Engineer: The target is a DUF2188 domain-containing protein from Frankia, possibly just one domain of it: MANHKVYRVVPKGGWWQIRHEESFISTHRAKDEGVSIAQKLAIKNQPSQLLLQRADGTTETEWTYDEDQLAPKV

The starting binder is an antibody Fv: VH: QVQLVESGGGVVQPGGSLRLSCAASGFTFDDHAMHWVRQVPGKGLEWVAIIGTVRGKTYYADSVQGRFTISRDNSKKTLFLRMNSLRAEDTAVYYCAKHDFNLNVMDYWGQGTLVTVSS VL: DIQMTQSPSTLSASVGDRVTITCRASQGNSSYRAWYQQKPGKAPKLLIYKASNLDSGVPSRFSGSGSGTEFTLTITSLQPEDFATYYCQQRYSSITFGQGTKVEIK

Predicted starting complex, target first:
């Protein structure tokens, strides 16, 4: 996944923060809202990856968005 | 609520051409890849084509490669399928379907438009 | 490239029965496995994505499972509205559907 833009949704202070690389983008009260908004952002900025992270920095869920993989090759 | 409405089906002679349209509403059309899937009446589903959104990458089933062209107009929220060199085996109901990038499935389908290739 | 074979092609069952539909792919293990339900004259409807996850609003009597080249759809207590044709899908080297399984009333 070289050259994929990386987005993260991280819990912080009871809220959910969207980040691109290390840069803050926005904060959201609800986990599902934060994930939904980050998904739309990552899809628009393909090729990209979205990581839903736990408070300890581990990844709960991961998405990858890449038009070159819409019909995988053999 | 997501809606997909196909149109442009009809009766056409072998070797003829036809263009199908799919009008989309209830979601951000620009953010989603789109499919065409067909079904011969009384038979199973056959995937036809997909078009991406950011770069507009296209992929086709072998059975239609070189004869069909998938395209989209994001300003009109419309998906198209141009079908050339039509054959009897292309007779089917043609569905458009929305691609869900998060689940990699066709999560919403239109009701279809019938194409009949007959002498 | 990928051939998808469903079995059985037709299944006769009664309300309340447990039914199982099997799909075999010619290659590979893919997390992008789906099941669709289609009733006569209607468009297909997504039931299950990523092999085992129910789409929103799908009753819990539906379940999916499987690994490797084989995956299944199970209905634990068949209801009148479940008589339909079911299609599997896998996205590995191309986008392909199984040939369908018609579930009919016995």
């Amino acid at each position: 996944m070289a050259n994929h833009k990386v987005y993260r949704v991280v819990p912080k202070g009871g809220w959910w923060q969207i980040r691109h690389e290390e840069s803050f983008i926005s904060t959201h009260r609800a986990k599902d809202e934060g994930v939904s908004i980050a998904q739309k952002l990552a899809i628009k900025n393909q090729p990209s990856q979205l990581l839903l992270q736990r408070a300890d920095g581990t990844t709960e869920t991961e998405w990858t968005y890449d038009e070159d993989q819409l019909a995988p090759k053999v | 609520q997501v809606q997909l409405v196909e149109s442009g089906g009809g009766v056409v002679q072998p070797g003829g051409s036809l263009r199908l349209s799919c009008a989309a509403s209830g979601f951000t059309f620009d953010d989603h890849a789109m499919h065409w899937v067909r079904q011969v009446p009384g038979k199973g589903l056959e995937w036809v084509a997909i078009i991406g959104t950011v770069r507009g990458k296209t992929y086709y089933a072998d059975s239609v490669q070189g004869r069909f062209t998938i395209s989209r107009d994001n300003s009109k929220k419309t998906l198209f399928l141009r079908m050339n060199s039509l054959r009897a085996e292309d007779t089917a109901v043609y569905y458009c379907a929305k691609h869900d990038f998060n689940l990699n499935v066709m999560d919403y389908w239109g009701q279809g438009t019938l194409v009949t290739v007959s002498s | 490239d990928i051939q998808m074979t469903q079995s059985p092609s037709t299944l006769s069952a009664s309300v309340g029965d447990r039914v199982t539909i099997t799909c075999r792919a010619s290659q590979g293990n893919s997390s992008y496995r789906a099941w669709y339900q289609q009733k006569p004259g209607k468009a297909p409807k997504l039931l299950i994505y990523k092999a085992s996850n129910l789409d929103s609003g799908v009753p819990s009597r539906f379940s999916g499972s499987g690994s490797g080249t084989e995956f299944t759809l199970t209905i634990t207590s068949l209801q009148p509205e479940d008589f339909a044709t079911y299609y599997c899908q896998q996205r590995y080297s191309s986008i392909t559907f199984g040939q369908g399984t018609k579930v009919e009333i016995k």

Where does it sit?

Analyst: On helix residues Gln39 and Ile43, strand residues Trp63 and Tyr65, and loop residues including Gln46 and the stretch from Asp66 to Pro72. Target residues have no prefix, while H: and L: mark the binder's heavy and light chains, each numbered sequentially. All structures and outcomes here are computed, and none has been tested experimentally. Each design is compared with the reference, the best so far.

Engineer: H:Phe101 in CDR-H3 rests against Ile43, Tyr65 and Leu70, and L:Ser94 in CDR-L3 grazes Pro72. Rate H:Phe101Asn with L:Ser94Tyr for predicted binding.

Analyst: Harmful, most likely. No reliable pose emerges. Polar asparagine probably suits that hydrophobic patch poorly, though the bulky tyrosine could also matter.

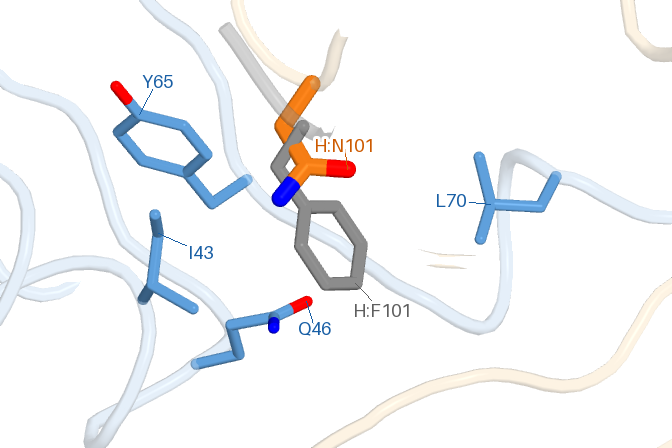
H:Phe101Asn beside Ile43, Gln46, Tyr65 and Leu70, with the old side chain gray, the new one orange and target residues blue. Throughout, dashed lines are the polar contacts of just the one model drawn; the discussion ignores those that don't recur across predictions.

Engineer: H:Tyr59 in CDR-H2 hydrogen-bonds to the Glu67 and Asp68 backbone and touches Leu70 and Ala71. H:Asn102 hydrogen-bonds to Gln39 and Tyr65 and touches Trp63. In which direction do H:Tyr59Thr and H:Asn102Ser push predicted binding?

Analyst: Nowhere; it stays about put. Threonine keeps only Ala71 and serine only Trp63. New contacts may compensate, including a salt bridge from H:Asp31 to Lys40.

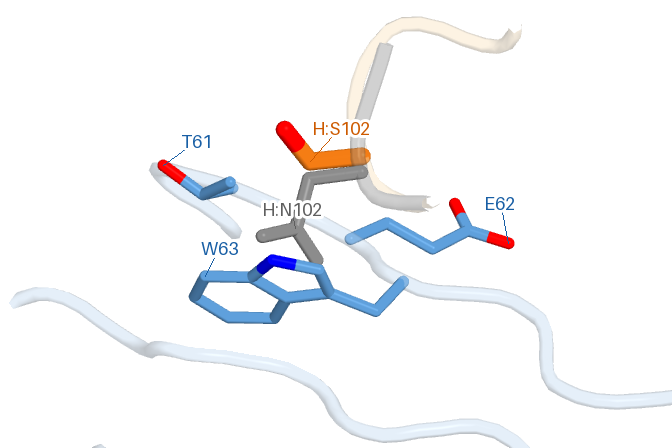
H:Asn102Ser near Thr61, Glu62 and Trp63, with the old binder laid onto the new pose.

Engineer: H:Gly52 lightly brushes Glu67 and Leu70, and the H:Thr53 backbone hydrogen-bonds to Glu67. Do H:Gly52Ile and H:Thr53Lys favour binding or disfavour it?

Analyst: They strongly disfavour it in the prediction, leaving the pose uncertain. A branched side chain may not fit where glycine sits, but lysine's share is unknown.

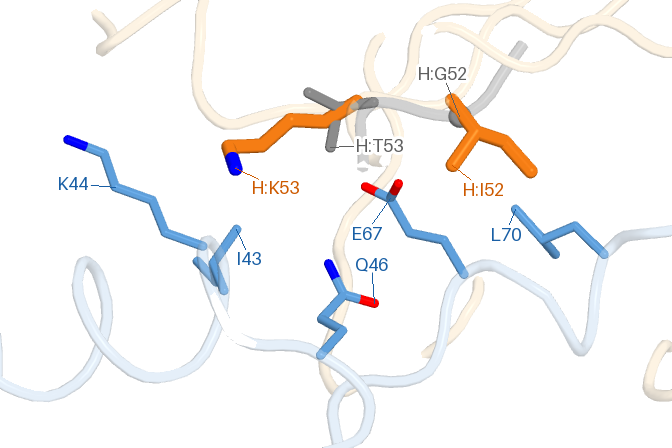
H:Thr53Lys and H:Gly52Ile with Ile43, Lys44, Gln46, Glu67 and Leu70.

Engineer: Rate H:Tyr59Gln with H:Phe101Asn, replacing both aromatic rings that touch Leu70.

Analyst: Very harmful to predicted binding, with no dependable placement. Two polar amides probably make a poor cover for leucine.

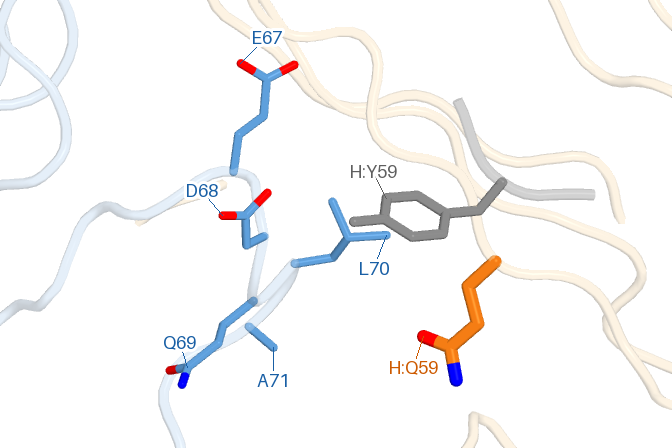
H:Tyr59Gln alongside the target loop from Glu67 to Ala71.

Engineer: H:Lys57 makes a salt bridge with Asp68 and a backbone hydrogen bond to Glu67, while L:Tyr92 skims Pro72. Which way do H:Lys57Ser and L:Tyr92Ile push binding?

Analyst: Neither way appreciably, as modelled. Serine hydrogen-bonds to Asp68, perhaps standing in for the salt bridge, and isoleucine just reaches Gln69.

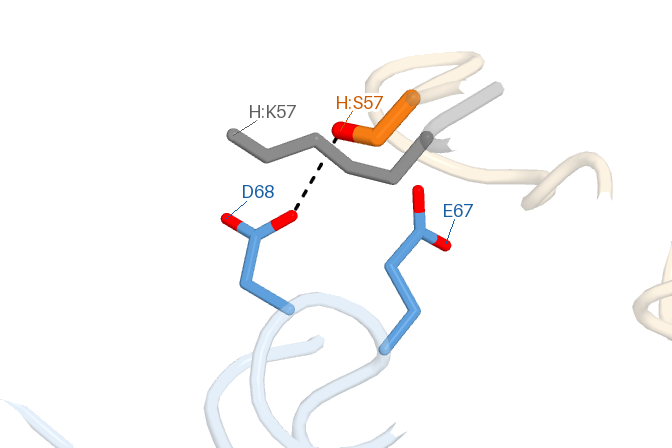
H:Lys57Ser next to Glu67 and Asp68.

Engineer: H:Val54 touches Gln46, and its backbone hydrogen-bonds to Glu67. Does H:Val54Asn favour binding, paired with L:Tyr92Trp at the edge by Pro72?

Analyst: The prediction shows little difference. Asparagine only brushes Glu67, and tryptophan finds no lasting contact. Some neighbouring bonds go, but H:Thr53 gains one to Glu67, which may offset them.

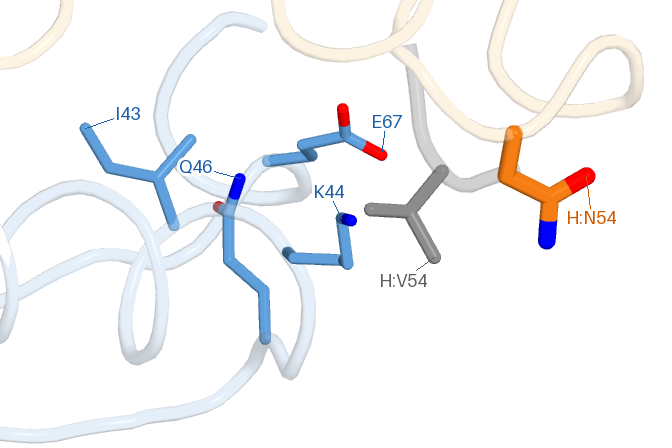
H:Val54Asn with Ile43, Lys44, Gln46 and Glu67.

Engineer: Rate H:Gly52Ser with H:Lys57Gln, changing the glycine near Glu67 and Leu70 and the lysine paired with Asp68.

Analyst: Harmful, the prediction says, and the pose is unresolved. Since an earlier design tolerates losing that lysine's charge, I suspect crowding at H:52, though glutamine isn't cleared.

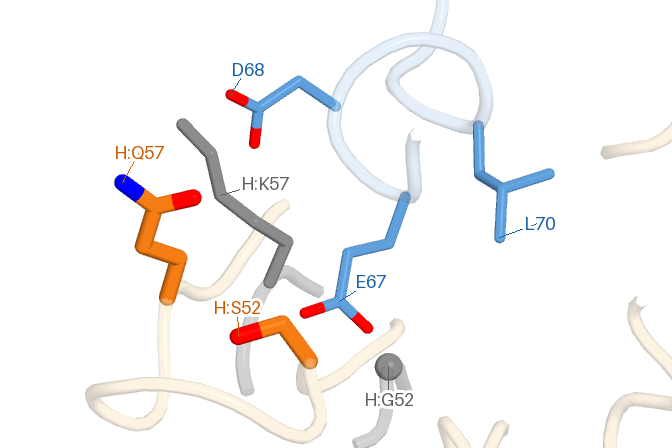
H:Lys57Gln and H:Gly52Ser near Glu67, Asp68 and Leu70.

Engineer: Take that glycine again, and the tyrosine lying along Glu67 to Ala71. In which direction do H:Gly52Tyr and H:Tyr59Arg push predicted binding?

Analyst: Sharply downward, with no trustworthy pose. The ring may have no room, and arginine brings charge beside nonpolar Leu70 and Ala71. Either could be responsible.

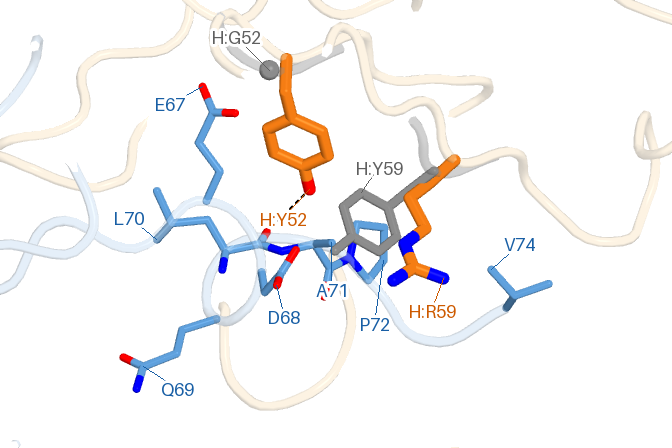
H:Tyr59Arg and H:Gly52Tyr with Glu67 to Pro72 and Val74.

Engineer: H:Phe101 covers Ile43, Tyr65 and Leu70, whereas H:Leu103 has no consistent target contact. Do H:Phe101Leu and H:Leu103Lys favour binding or disfavour it?

Analyst: They heavily disfavour it, as computed, and the binder has no clear placement. Leucine keeps H:101 hydrophobic, so the new charge at H:103 may be disturbing the loop, but the swaps aren't separated.

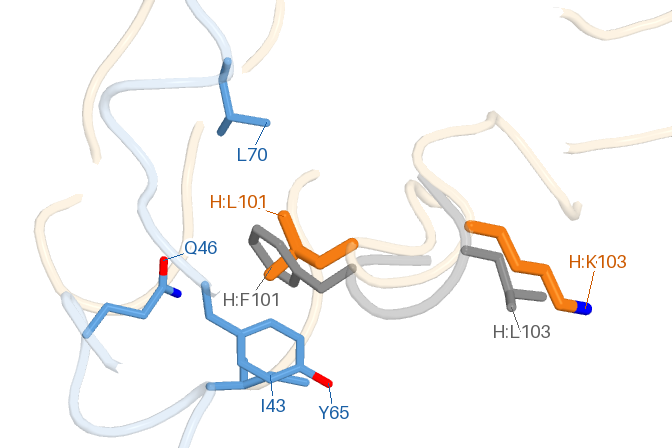
H:Phe101Leu and H:Leu103Lys with Ile43, Gln46, Tyr65 and Leu70.

Engineer: H:His99 in CDR-H3 leans against Leu70, as does H:Tyr59. Rate H:Tyr59Val with H:His99Ala.

Analyst: Very harmful, by prediction, with no convincing pose. Shrinking both may leave Leu70 poorly enclosed. Valine resembles the tolerated threonine in size, which casts more suspicion on alanine.

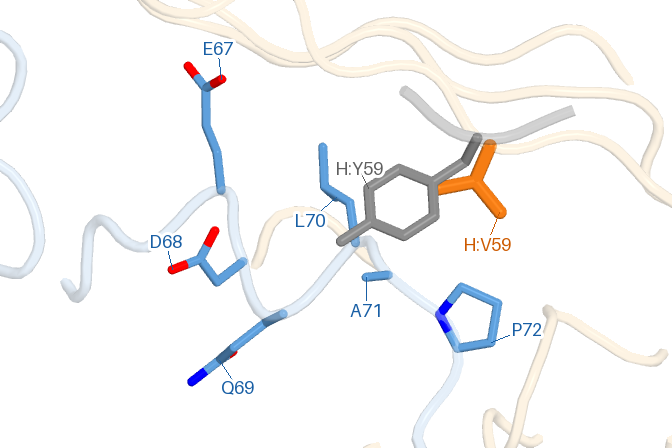
H:Tyr59Val beside Glu67 to Pro72.

Engineer: H:Arg55 forms salt bridges with Asp66 and Asp68, plus a backbone hydrogen bond to Glu67. L:Tyr92 skims Pro72. Where do H:Arg55Lys and L:Tyr92Ser push predicted binding?

Analyst: It stays about level. Lysine loses Asp66 but keeps the Asp68 bridge and backbone bond, and lies against Glu67. Serine still grazes Pro72. Either positive side chain seems to suit this acidic stretch.

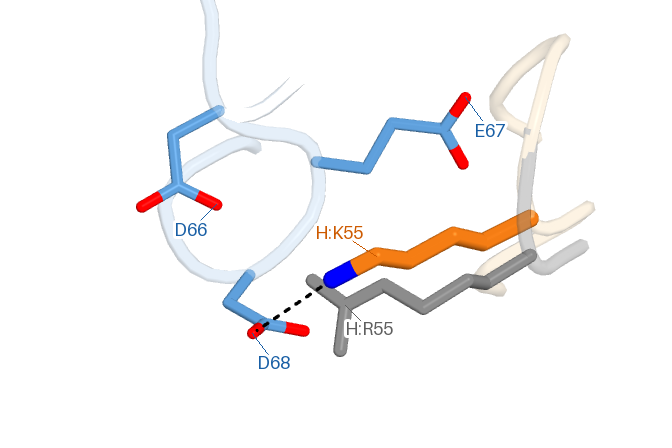
H:Arg55Lys facing Asp66, Glu67 and Asp68.

Engineer: With H:Val54 contacting Gln46 and Glu67, and H:His99 contacting Leu70, do H:Val54His and H:His99Ser favour binding?

Analyst: They are predicted to disfavour it, and the pose is doubtful. Again a smaller H:99 may uncover Leu70, although the ring at H:54 could contribute.

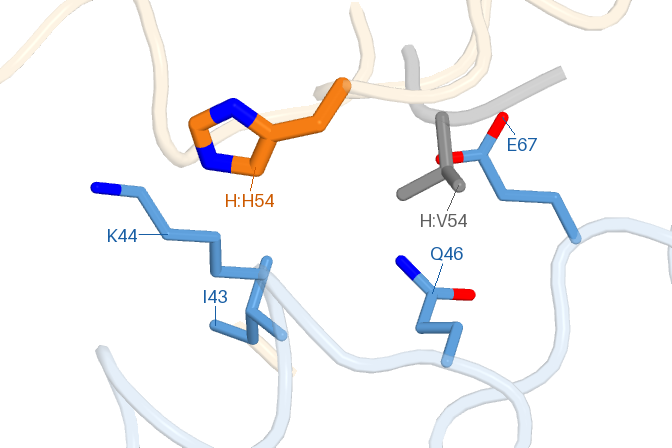
H:Val54His near Ile43, Lys44, Gln46 and Glu67.

Engineer: H:His32 in CDR-H1 has no regular target contact, and H:Phe101 sits on the hydrophobic patch. Rate H:His32Asn with H:Phe101Gly.

Analyst: Harmful, most likely, as no firm pose is predicted. Glycine offers Ile43 and Tyr65 no side chain and may loosen the loop. The effect at H:32 is unknown.

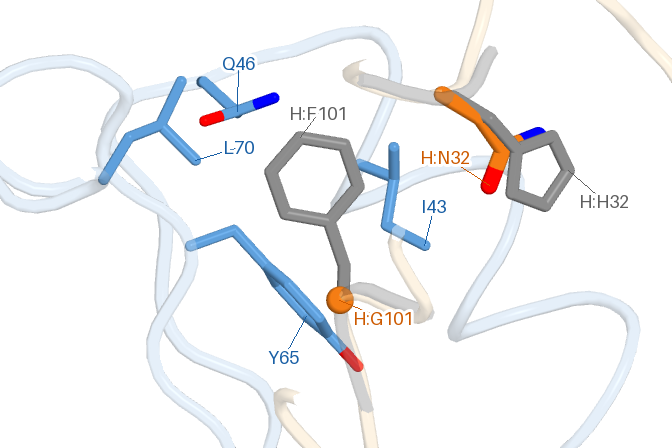
H:Phe101Gly and H:His32Asn with Ile43, Gln46, Tyr65 and Leu70, the variant laid onto the earlier design's pose.

Engineer: H:Thr58 makes no steady contact with the target, and L:Ser94 grazes Pro72. In which direction do H:Thr58Lys and L:Ser94Gly push predicted binding?

Analyst: Strongly upward, and this design becomes the reference. Glycine forms a backbone-to-backbone hydrogen bond with Pro72, L:Tyr92 meets Val74, and L:Ser93 hydrogen-bonds to the Val74 backbone. Glycine's small size and flexibility may let CDR-L3 settle along the target's tail. The lysine stays out of contact, but could help indirectly.

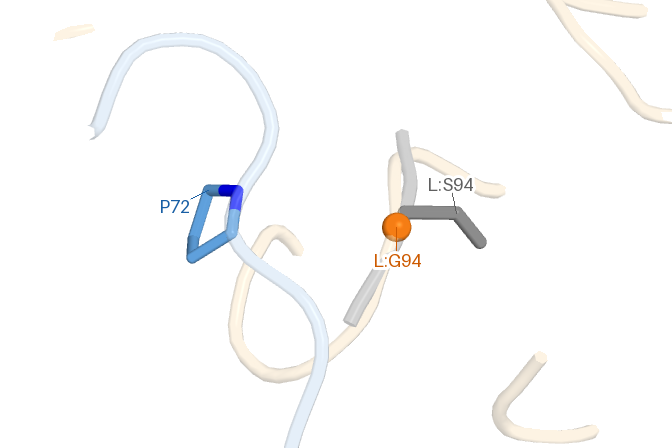
L:Ser94Gly next to Pro72.

Engineer: In this reference, the H:Gly56 backbone hydrogen-bonds to Glu67, and H:Phe101 touches Ile43, Gln46, Tyr65 and Leu70. Do H:Gly56Lys and H:Phe101Leu favour binding or disfavour it?

Analyst: They favour it in the prediction, and both carry forward. Lysine keeps the backbone bond, and its charge may suit the acidic loop. Leucine holds Ile43 and Tyr65. H:Thr53 gains hydrogen bonds to Gln46 and Glu67, while H:Arg55 loses Asp66. Leucine is therefore workable here, so its earlier setback probably reflects H:Leu103Lys or the different background.

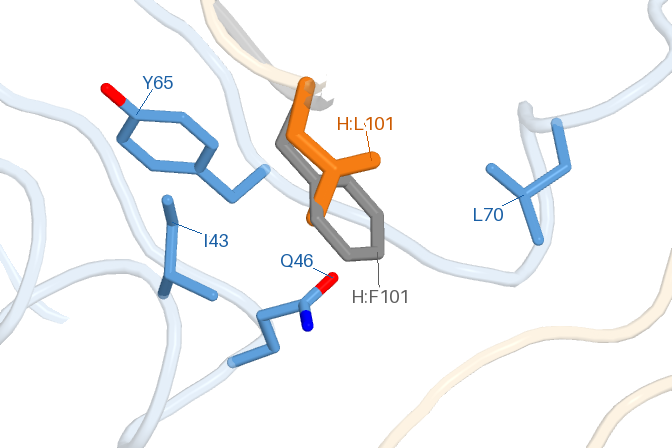
H:Phe101Leu with Ile43, Gln46, Tyr65 and Leu70.

Engineer: H:Gly52 still brushes Glu67 and Leu70. H:Asn102 hydrogen-bonds to Gln39 and Tyr65 and touches Trp63. Rate H:Gly52Tyr with H:Asn102Glu.

Analyst: Very harmful to modelled binding, with no credible pose. Crowding at H:52 again fits, and glutamate also gives up asparagine's ability to donate side-chain hydrogen bonds.

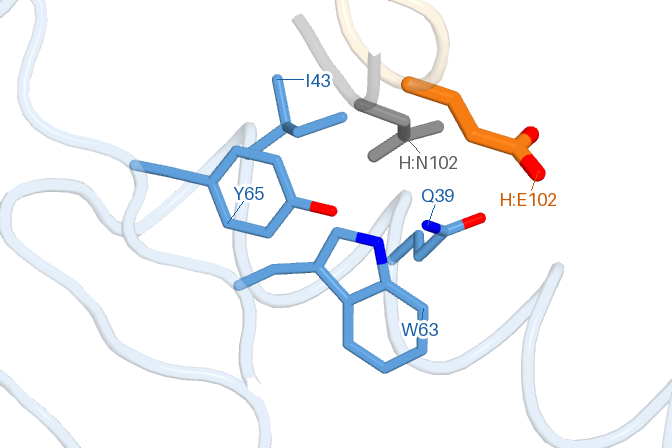
H:Asn102Glu among Gln39, Ile43, Trp63 and Tyr65.

Engineer: H:Tyr59 bonds to the Glu67 and Asp68 backbone and touches Asp68, Leu70 and Ala71. H:Leu103 remains out of steady contact. Which way do H:Tyr59Leu and H:Leu103Ile push predicted binding?

Analyst: Upward, giving a new reference. Leucine gives up the hydrogen bonds but stays against Leu70 and Ala71, suggesting nonpolar contact can suffice. H:Arg55 now also lies against Glu67. Isoleucine has no lasting target contact, yet might shape CDR-H3, so the credit stays unassigned.

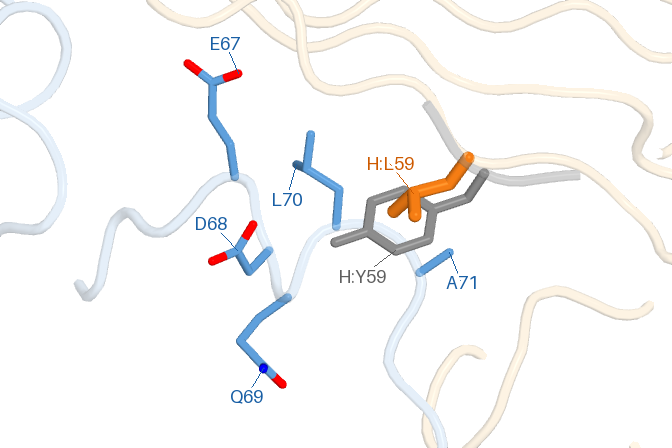
H:Tyr59Leu alongside Glu67 to Ala71.

Engineer: Neither H:Asn104 in CDR-H3 nor L:Asn29 in CDR-L1 touches the target consistently. Do H:Asn104Gln and L:Asn29Ile favour binding or disfavour it?

Analyst: Neither, it seems from the prediction, so the reference stands. Glutamine just reaches Thr64 and Leu70, and isoleucine stays clear, probably too little contact to matter.

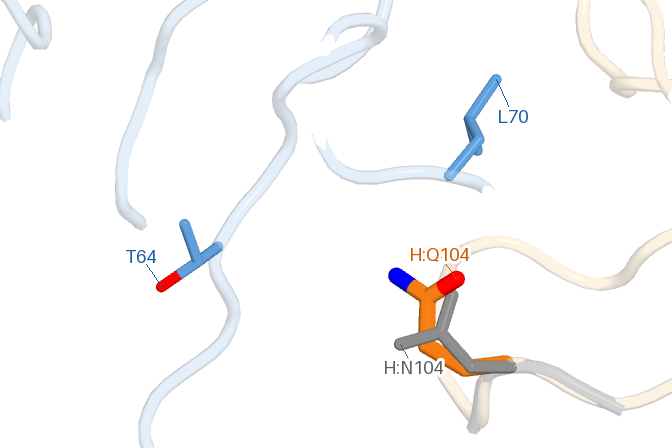
H:Asn104Gln near Thr64 and Leu70.

Engineer: Which design is best overall?

Analyst: The one carrying H:Gly56Lys, H:Thr58Lys, H:Tyr59Leu, H:Phe101Leu, H:Leu103Ile and L:Ser94Gly. It is predicted to bind far better than the start, with a confidently modelled interface: VH: QVQLVESGGGVVQPGGSLRLSCAASGFTFDDHAMHWVRQVPGKGLEWVAIIGTVRKKKLYADSVQGRFTISRDNSKKTLFLRMNSLRAEDTAVYYCAKHDLNINVMDYWGQGTLVTVSS VL: DIQMTQSPSTLSASVGDRVTITCRASQGNSSYRAWYQQKPGKAPKLLIYKASNLDSGVPSRFSGSGSGTEFTLTITSLQPEDFATYYCQQRYSGITFGQGTKVEIK

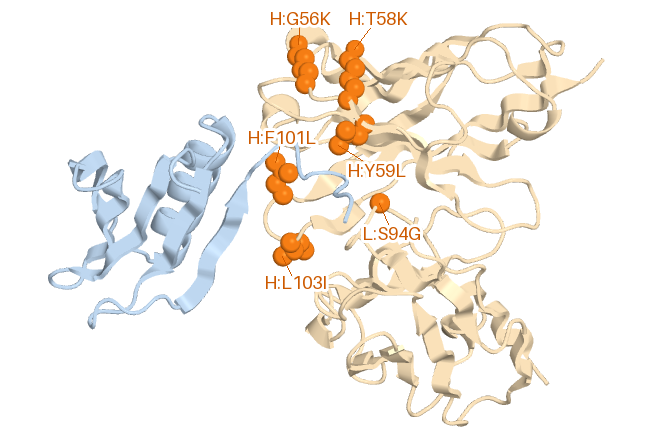
The final complex, with the target pale blue, the binder pale orange and side chains that differ from the start as orange spheres.

Engineer: What does this target want from a binder?

Analyst: The predictions favour nonpolar cover for Leu70 and Ala71, supplied by H:Ala33, H:Trp47, H:Ile50, H:Leu59 and L:Ile95. Ile43 and Tyr65 suit a hydrophobic H:101, either leucine or phenylalanine. Beside it, H:Asn102 hydrogen-bonds to Gln39 and Tyr65, though serine is tolerated.

The acidic loop takes backbone hydrogen bonds from H:53 through H:57 to Glu67, with positive side chains at H:55 and H:57 meeting Asp68. The bridge from H:57 appears replaceable by a hydrogen bond.

Along the tail, L:Arg91 bonds to the Gln69 and Leu70 backbone, L:Gly94 to Pro72 and L:Ser93 to Val74, while H:Asp62 pairs with Lys73. The largest predicted gain accompanies that closer fit of CDR-L3.

The predictions argue against any side chain at H:52, a small residue at H:99, asparagine or glycine at H:101, and possibly glutamate at H:102 or lysine at H:103. Every swap comes paired with another, so each of these preferences remains an inference.